Editing a nanobody against an MmcQ/YjbR family protein

The target is an MmcQ/YjbR family DNA-binding protein from Opitutaceae.

Target sequence: MAATLTLVRRLALALPEVTERLCHGTPTFYVRKKLMLRMWEDGETLVCKLPMELRDTLIDEAPDVFSTTDHYRDYPTVLINLNAVSPSVLATRITAAWREVAPAKLVAQHPTLST

Starting nanobody, numbered sequentially along the chain: QVQLVESGGGLVQAGGSLRLSCAASGRTLFLLGVGWFRQAPGKEREIVGAISLILDTTYYADSVRGRVTISRDYAQNTVYLQMNSLKPEDTAVYYCAASRSSFKSRLLKPEGLNYWGQGTQVTVSS

Co-folded model of the target and the binder:
Amino acid sequence: MAATLTLVRRLALALPEVTERLCHGTPTFYVRKKLMLRMWEDGETLVCKLPMELRDTLIDEAPDVFSTTDHYRDYPTVLINLNAVSPSVLATRITAAWREVAPAKLVAQHPTLST
Amino acid sequence: QVQLVESGGGLVQAGGSLRLSCAASGRTLFLLGVGWFRQAPGKEREIVGAISLILDTTYYADSVRGRVTISRDYAQNTVYLQMNSLKPEDTAVYYCAASRSSFKSRLLKPEGLNYWGQGTQVTVSS
Repeated sequence: MAATLTLVRRLALALPEVTERLCHGTPTFYVRKKLMLRMWEDGETLVCKLPMELRDTLIDEAPDVFSTTDHYRDYPTVLINLNAVSPSVLATRITAAWREVAPAKLVAQHPTLST
Repeated sequence: QVQLVESGGGLVQAGGSLRLSCAASGRTLFLLGVGWFRQAPGKEREIVGAISLILDTTYYADSVRGRVTISRDYAQNTVYLQMNSLKPEDTAVYYCAASRSSFKSRLLKPEGLNYWGQGTQVTVSS
């Protein structure tokens, strides 16, 4: 089953204190007030927070799934191709984005939500 | 800073099944692949199978192909090795190991794994 916005919503909104709202016309997900995920305008690309070192490794090892652009080069994000990513990998990346962005006290309350 | 703990080993009769678990904890964000290895007395540690955590692709050694399945539970940070149709020759200590790389060439050789569990004994009686 290909990944969809519906799956992104289900996975993200199941995480503690995640909310969705539009940002520049596209669905965007926040934990508290900090952005963790944003849909691209094409509806097929998910901007996902993670450390830049990990982004570079993911792109090197799975370039059909993970990418970046010059615009995002200095931001701790990766672009995920929803048409190529498996649901399990997507779930892993979304949960990790939450852990990266959420306040430390909130993360400490949910130690099993890590990858 | 990464800990891997195997469980689910034990004594089983030939033809039986076991499911081994590999639970990862600590700084697991950079782990991109998991391999299952085994070592019988007097033999070298050998690959059983592996999984890429970024592509969900699985690989299996010829000696166990068709009898084992690797799966995972991302929410529990756990990788499983389901073993069916067990034979006395499968008797060994089974190890899970993890790598910061998902490449097959890294996951199938002990030298390509960055972290190792302590192992769990599987004994298959006739």

All structures and binding effects here are computed, with none measured in an experiment.

Step 1. Q: What does S102R, in the binder's CDR3, do to binding? A: Computed binding goes down sharply. In the parent (the best design so far), S102 hydrogen-bonds to target E61 through both backbone and side chain. Arginine might seem a natural partner for glutamate, but the variant cannot be placed reliably, perhaps because the long side chain does not fit.

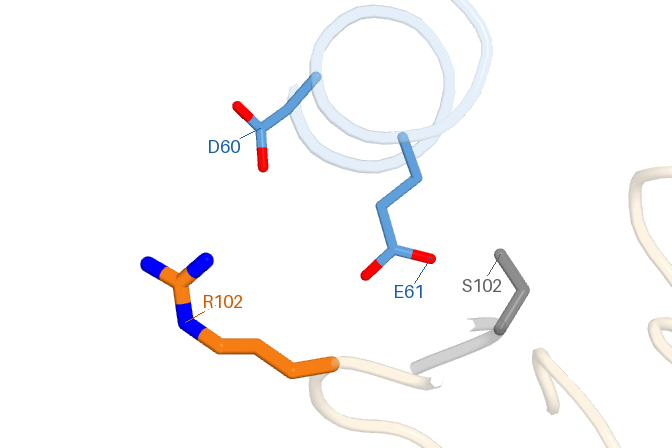
S102R overlaid on the parent's pose near target D60 and E61, with the old side chain gray, the new one orange and target residues blue. These views use one predicted model apiece and draw its polar contacts as dashes; the text goes by what most predictions agree on, which may be fewer bonds.

Step 2. Q: How does D56N in CDR2 fare? A: It is a far poorer predicted binder. Binder D56 hydrogen-bonds to S86 in a target loop, while the asparagine variant has no dependable pose. The side chains are similar in size, so the charge or hydrogen-bond accepting ability of the carboxylate probably matters.

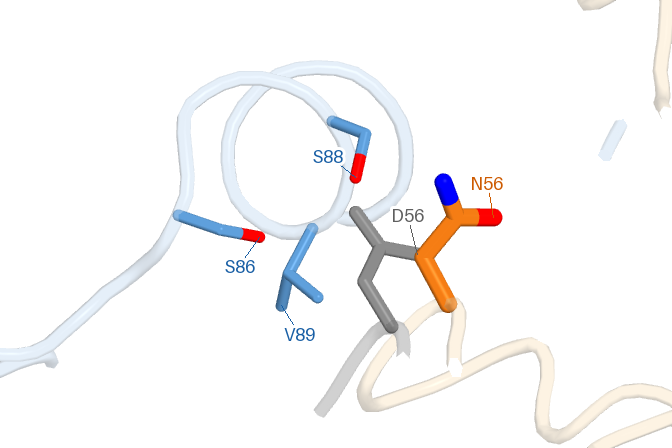
D56N beside target S86, S88 and V89.

Step 3. Q: What happens with S102T in CDR3? A: Again computed binding goes down steeply. Threonine retains the hydroxyl that serine offers target E61, yet its binding mode is uncertain. Even an added methyl group may crowd the site or disturb the loop.

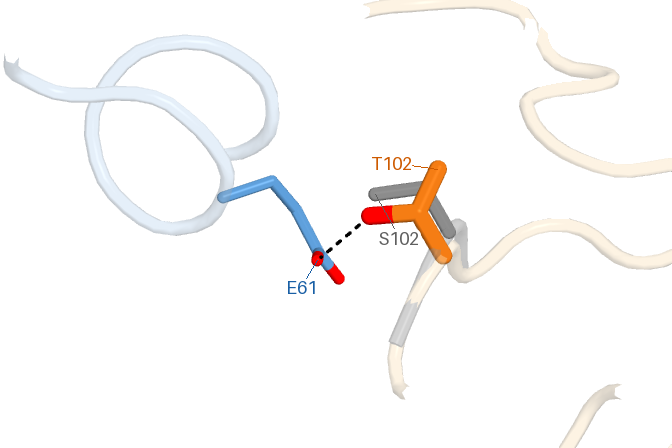
S102T beside target E61.

Step 4. Q: What is the effect of T28Q in CDR1? A: Predicted binding is about level, so T28 stays. Threonine's hydrogen bond to the backbone of target T115 gives way to glutamine packing against that residue. Target S88 also trades a hydrogen bond from binder R72 for one with D56, and gains contact with binder Y74. These exchanges seem to balance.

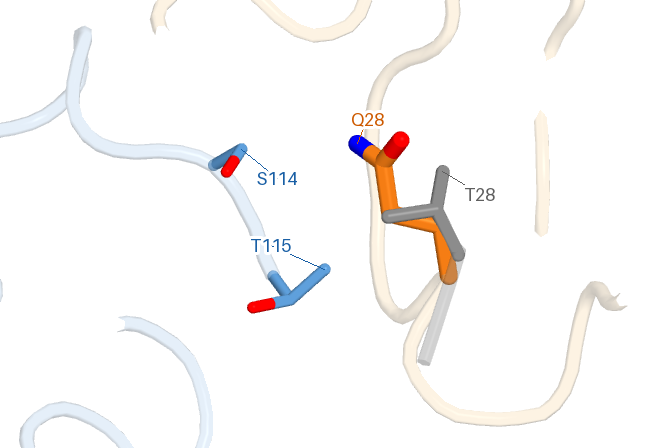
T28Q beside target S114 and T115.

Step 5. Q: How does S102L in CDR3 compare with the parent? A: The variant is a much poorer predicted binder. Leucine adds bulk and removes the hydroxyl that bonds to target E61. Either could be responsible, and there is no trustworthy pose to consult.

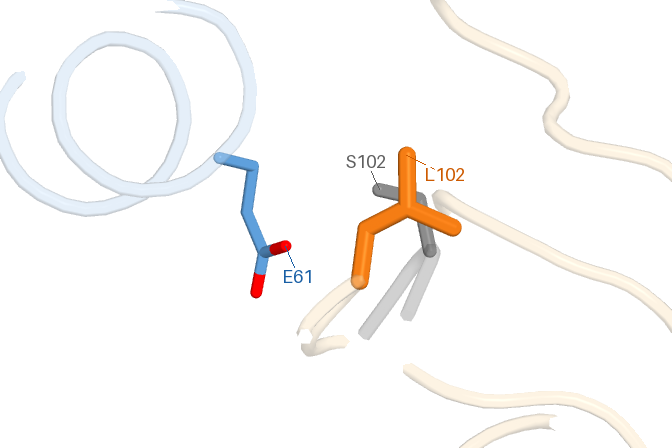
S102L beside target E61.

Step 6. Q: What follows from R27Y in CDR1? A: Computed binding goes up, and this design becomes the parent. Binder R27 has no consistent contact, whereas tyrosine grazes target P51 and E100. Target S88 again switches its hydrogen bond from binder R72 to D56, but that brought no gain in step 4. Removing a positive charge near target R99 may help, though such light contacts leave the cause open.

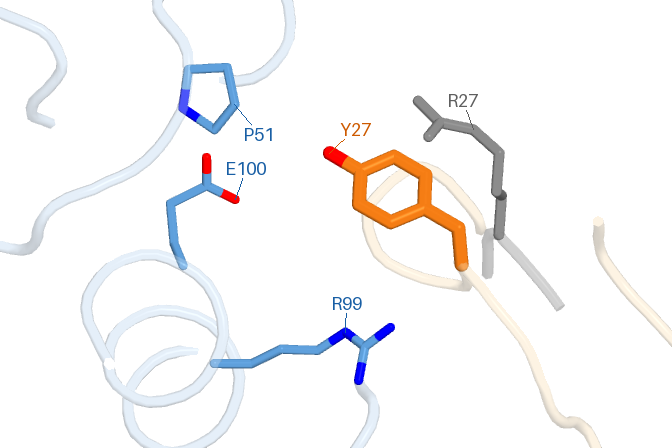
R27Y beside target P51, R99 and E100.

Step 7. Q: How does F103W in CDR3 fare? A: It is about as good a predicted binder as the parent, which keeps F103. Both rings rest against target E61, so the larger one finds no new partner. The salt bridge from binder R100 to target E53 disappears without an evident net cost.

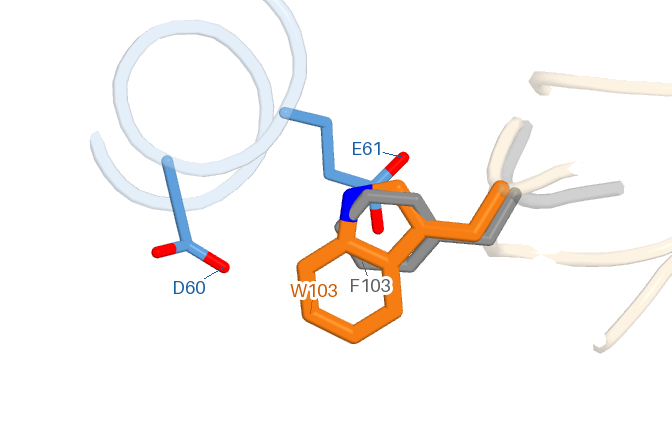
F103W beside target D60 and E61.

Step 8. Q: What does S102I in CDR3 do? A: Computed binding goes down a long way. Isoleucine cannot supply serine's side-chain hydrogen bond to target E61, and no reliable pose emerges. Charged, polar and hydrophobic replacements all share this result, and all are larger than serine, which suggests tight space.

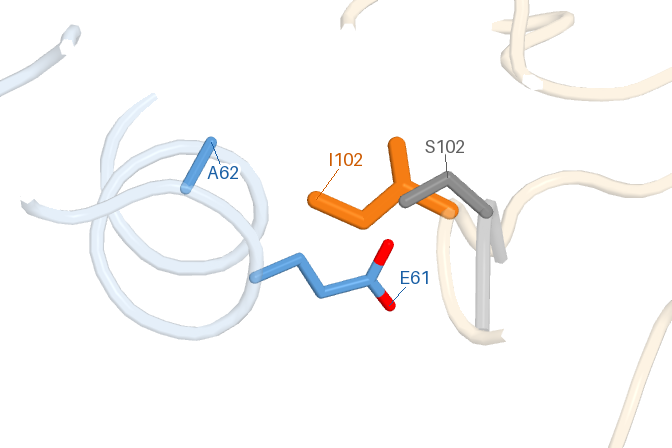
S102I overlaid on the parent's pose near target E61 and A62.

Step 9. Q: What is the result of F103R in CDR3? A: This is a better predicted binder, and the edit is kept. Like phenylalanine, arginine lies against target E61, but it adds salt bridges to D60 and E61 and a hydrogen bond to the D60 backbone. Binder D56 also gains contact with target V89. A long, positive side chain plausibly suits this acidic stretch of helix.

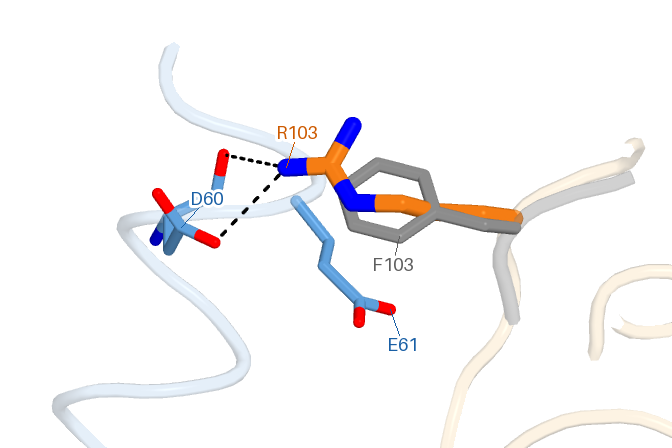
F103R beside target D60 and E61.

Step 10. Q: How does L29E in CDR1 affect binding? A: Computed binding goes down. Leucine sits against target P51, L54 and E100, and glutamate gives up that packing for a salt bridge with target R99. Binder D56 also loses touch with target V89. The new pairing may not repay the cost of placing a negative charge near E100 and a nonpolar patch.

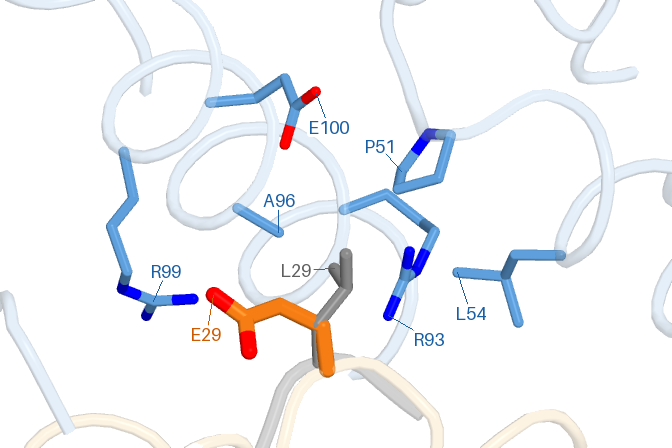
L29E among target P51, L54, R99 and E100.

Step 11. Q: And L29Q at the same position? A: Predicted binding barely moves, so L29 remains. Glutamine preserves the packing on target P51 and L54, reaches A96, and hydrogen-bonds to E100 and, through its own backbone, to R93. Binder Y27 gains a hydrogen bond to target E100, while the D56 contact with target V89 lapses. A neutral polar group appears acceptable here, though the added bonds bring no net gain.

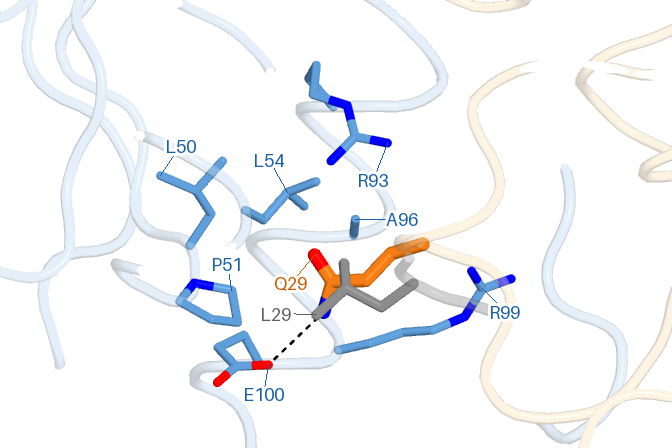
L29Q among target P51, L54, R93, A96 and E100.

Step 12. Q: What does F30Y in CDR1 do? A: It leaves computed binding much as it was, and is not kept. Phenylalanine contacts target E53 and L54, but tyrosine holds only L54, and binder D56 loses target V89. The added hydroxyl finds no hydrogen-bond partner on the target.

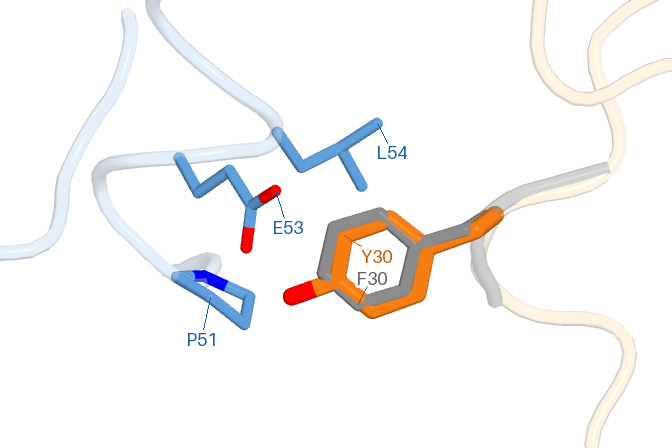
F30Y beside target P51, E53 and L54.

Step 13. Q: What happens with L53G in CDR2? A: The result is a far poorer predicted binder. Binder L53 only brushes target V89, so direct contact does not explain why the glycine variant lacks a settled pose. Leucine may support the shape of CDR2, which flexible glycine could loosen.

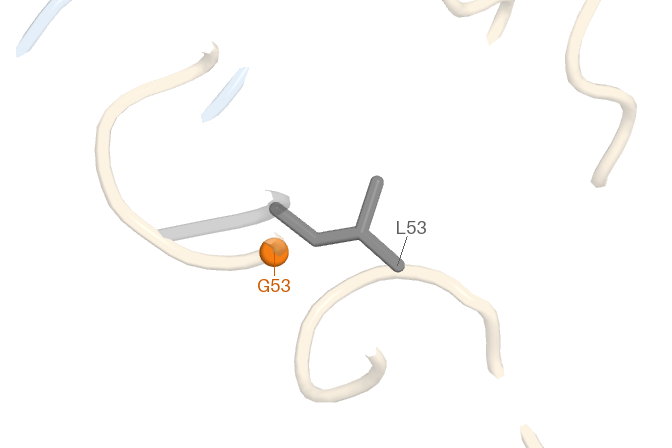
L53G overlaid on the parent's pose, with no target residue near enough to be drawn.

Step 14. Q: How does L29T in CDR1 compare? A: Computed binding goes up, making this the new parent. Threonine keeps leucine's contact with target P51, gives up L54 and E100, and hydrogen-bonds through its backbone to R93. Binder Y27 now lies against target R99 and E100 and hydrogen-bonds to E100, while D56 loses target V89. Glutamine gave the same hydrogen bonds without improvement, so the benefit may come from a shorter side chain letting Y27 settle closer.

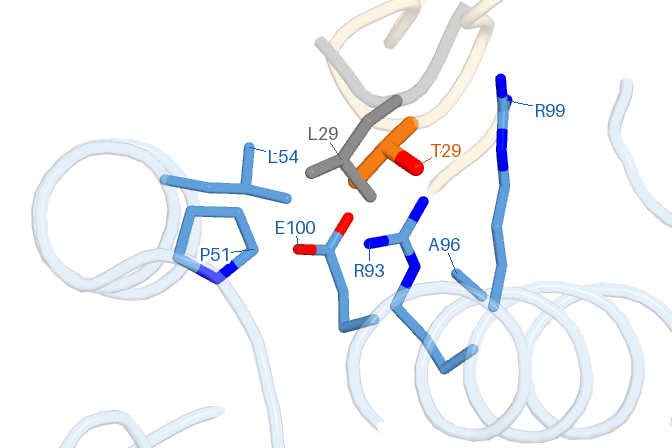
L29T among target P51, L54, R93, R99 and E100.

Step 15. Q: What does F30Y do on this parent? A: The two are comparable predicted binders, and F30 stays. Tyrosine retains contact with target P51 and L54 but again loses E53, and binder Y27 comes away from target R99. Either ring seems adequate for this mostly nonpolar patch.

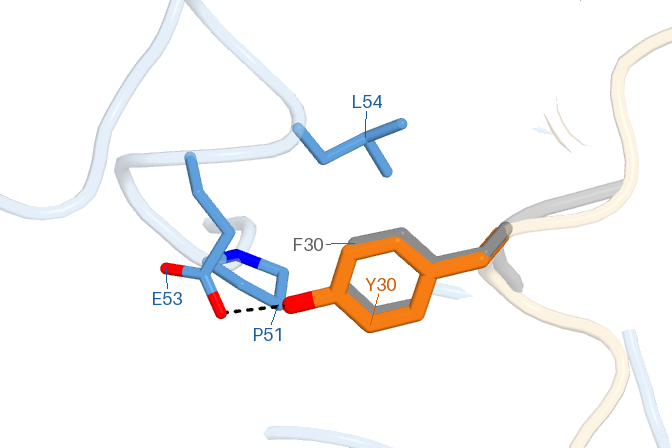
F30Y beside target P51, E53 and L54.

Step 16. Q: What is the effect of R103D in CDR3? A: Computed binding holds roughly steady, and R103 is retained. Aspartate only skims target E61, giving up arginine's packing, its salt bridges to target D60 and E61, and its hydrogen bond to the D60 backbone. The contacts do not explain why this costs so little. It casts doubt on charge pairing as the reason for step 9, where replacing an aromatic ring with a polar group may have mattered more.

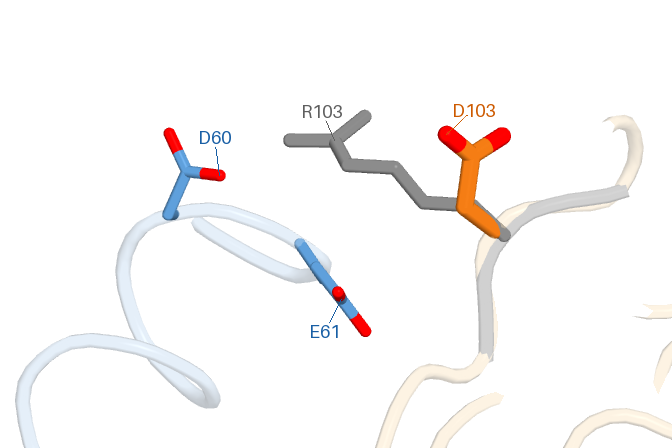
R103D beside target D60 and E61.

The best design overall comes from step 14 and carries R27Y, L29T and F103R. It is a far better predicted binder than the start, with a confidently modelled interface.

Final sequence: QVQLVESGGGLVQAGGSLRLSCAASGYTTFLLGVGWFRQAPGKEREIVGAISLILDTTYYADSVRGRVTISRDYAQNTVYLQMNSLKPEDTAVYYCAASRSSRKSRLLKPEGLNYWGQGTQVTVSS

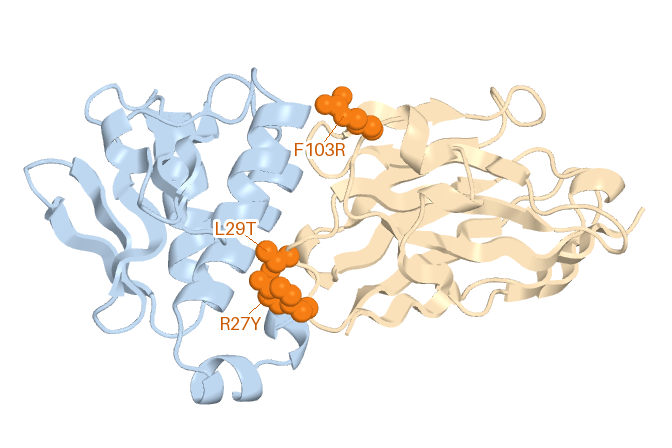
The whole final complex, with the target pale blue, the binder pale orange and the side chains that differ from the start as orange spheres.

For this target, the predictions favor small hydroxyl-bearing residues facing E61, supplied by binder S101 and S102, and a carboxylate at binder position 56 facing target S86 and S88. Binder F30, L32, I54 and L55 provide nonpolar cover for the surface around target P51, L54, L58 and A62, although of these only position 30 is tested. In CDR1, tyrosine is favored at 27, against target R99 and E100, together with small, neutral threonine at 29. Binder position 103 does well with arginine and about equally with aspartate, while position 28 accepts threonine or glutamine and position 30 phenylalanine or tyrosine. The predictions argue against enlarging binder S102, turning D56 into asparagine, stripping L53 to glycine or placing glutamate at 29.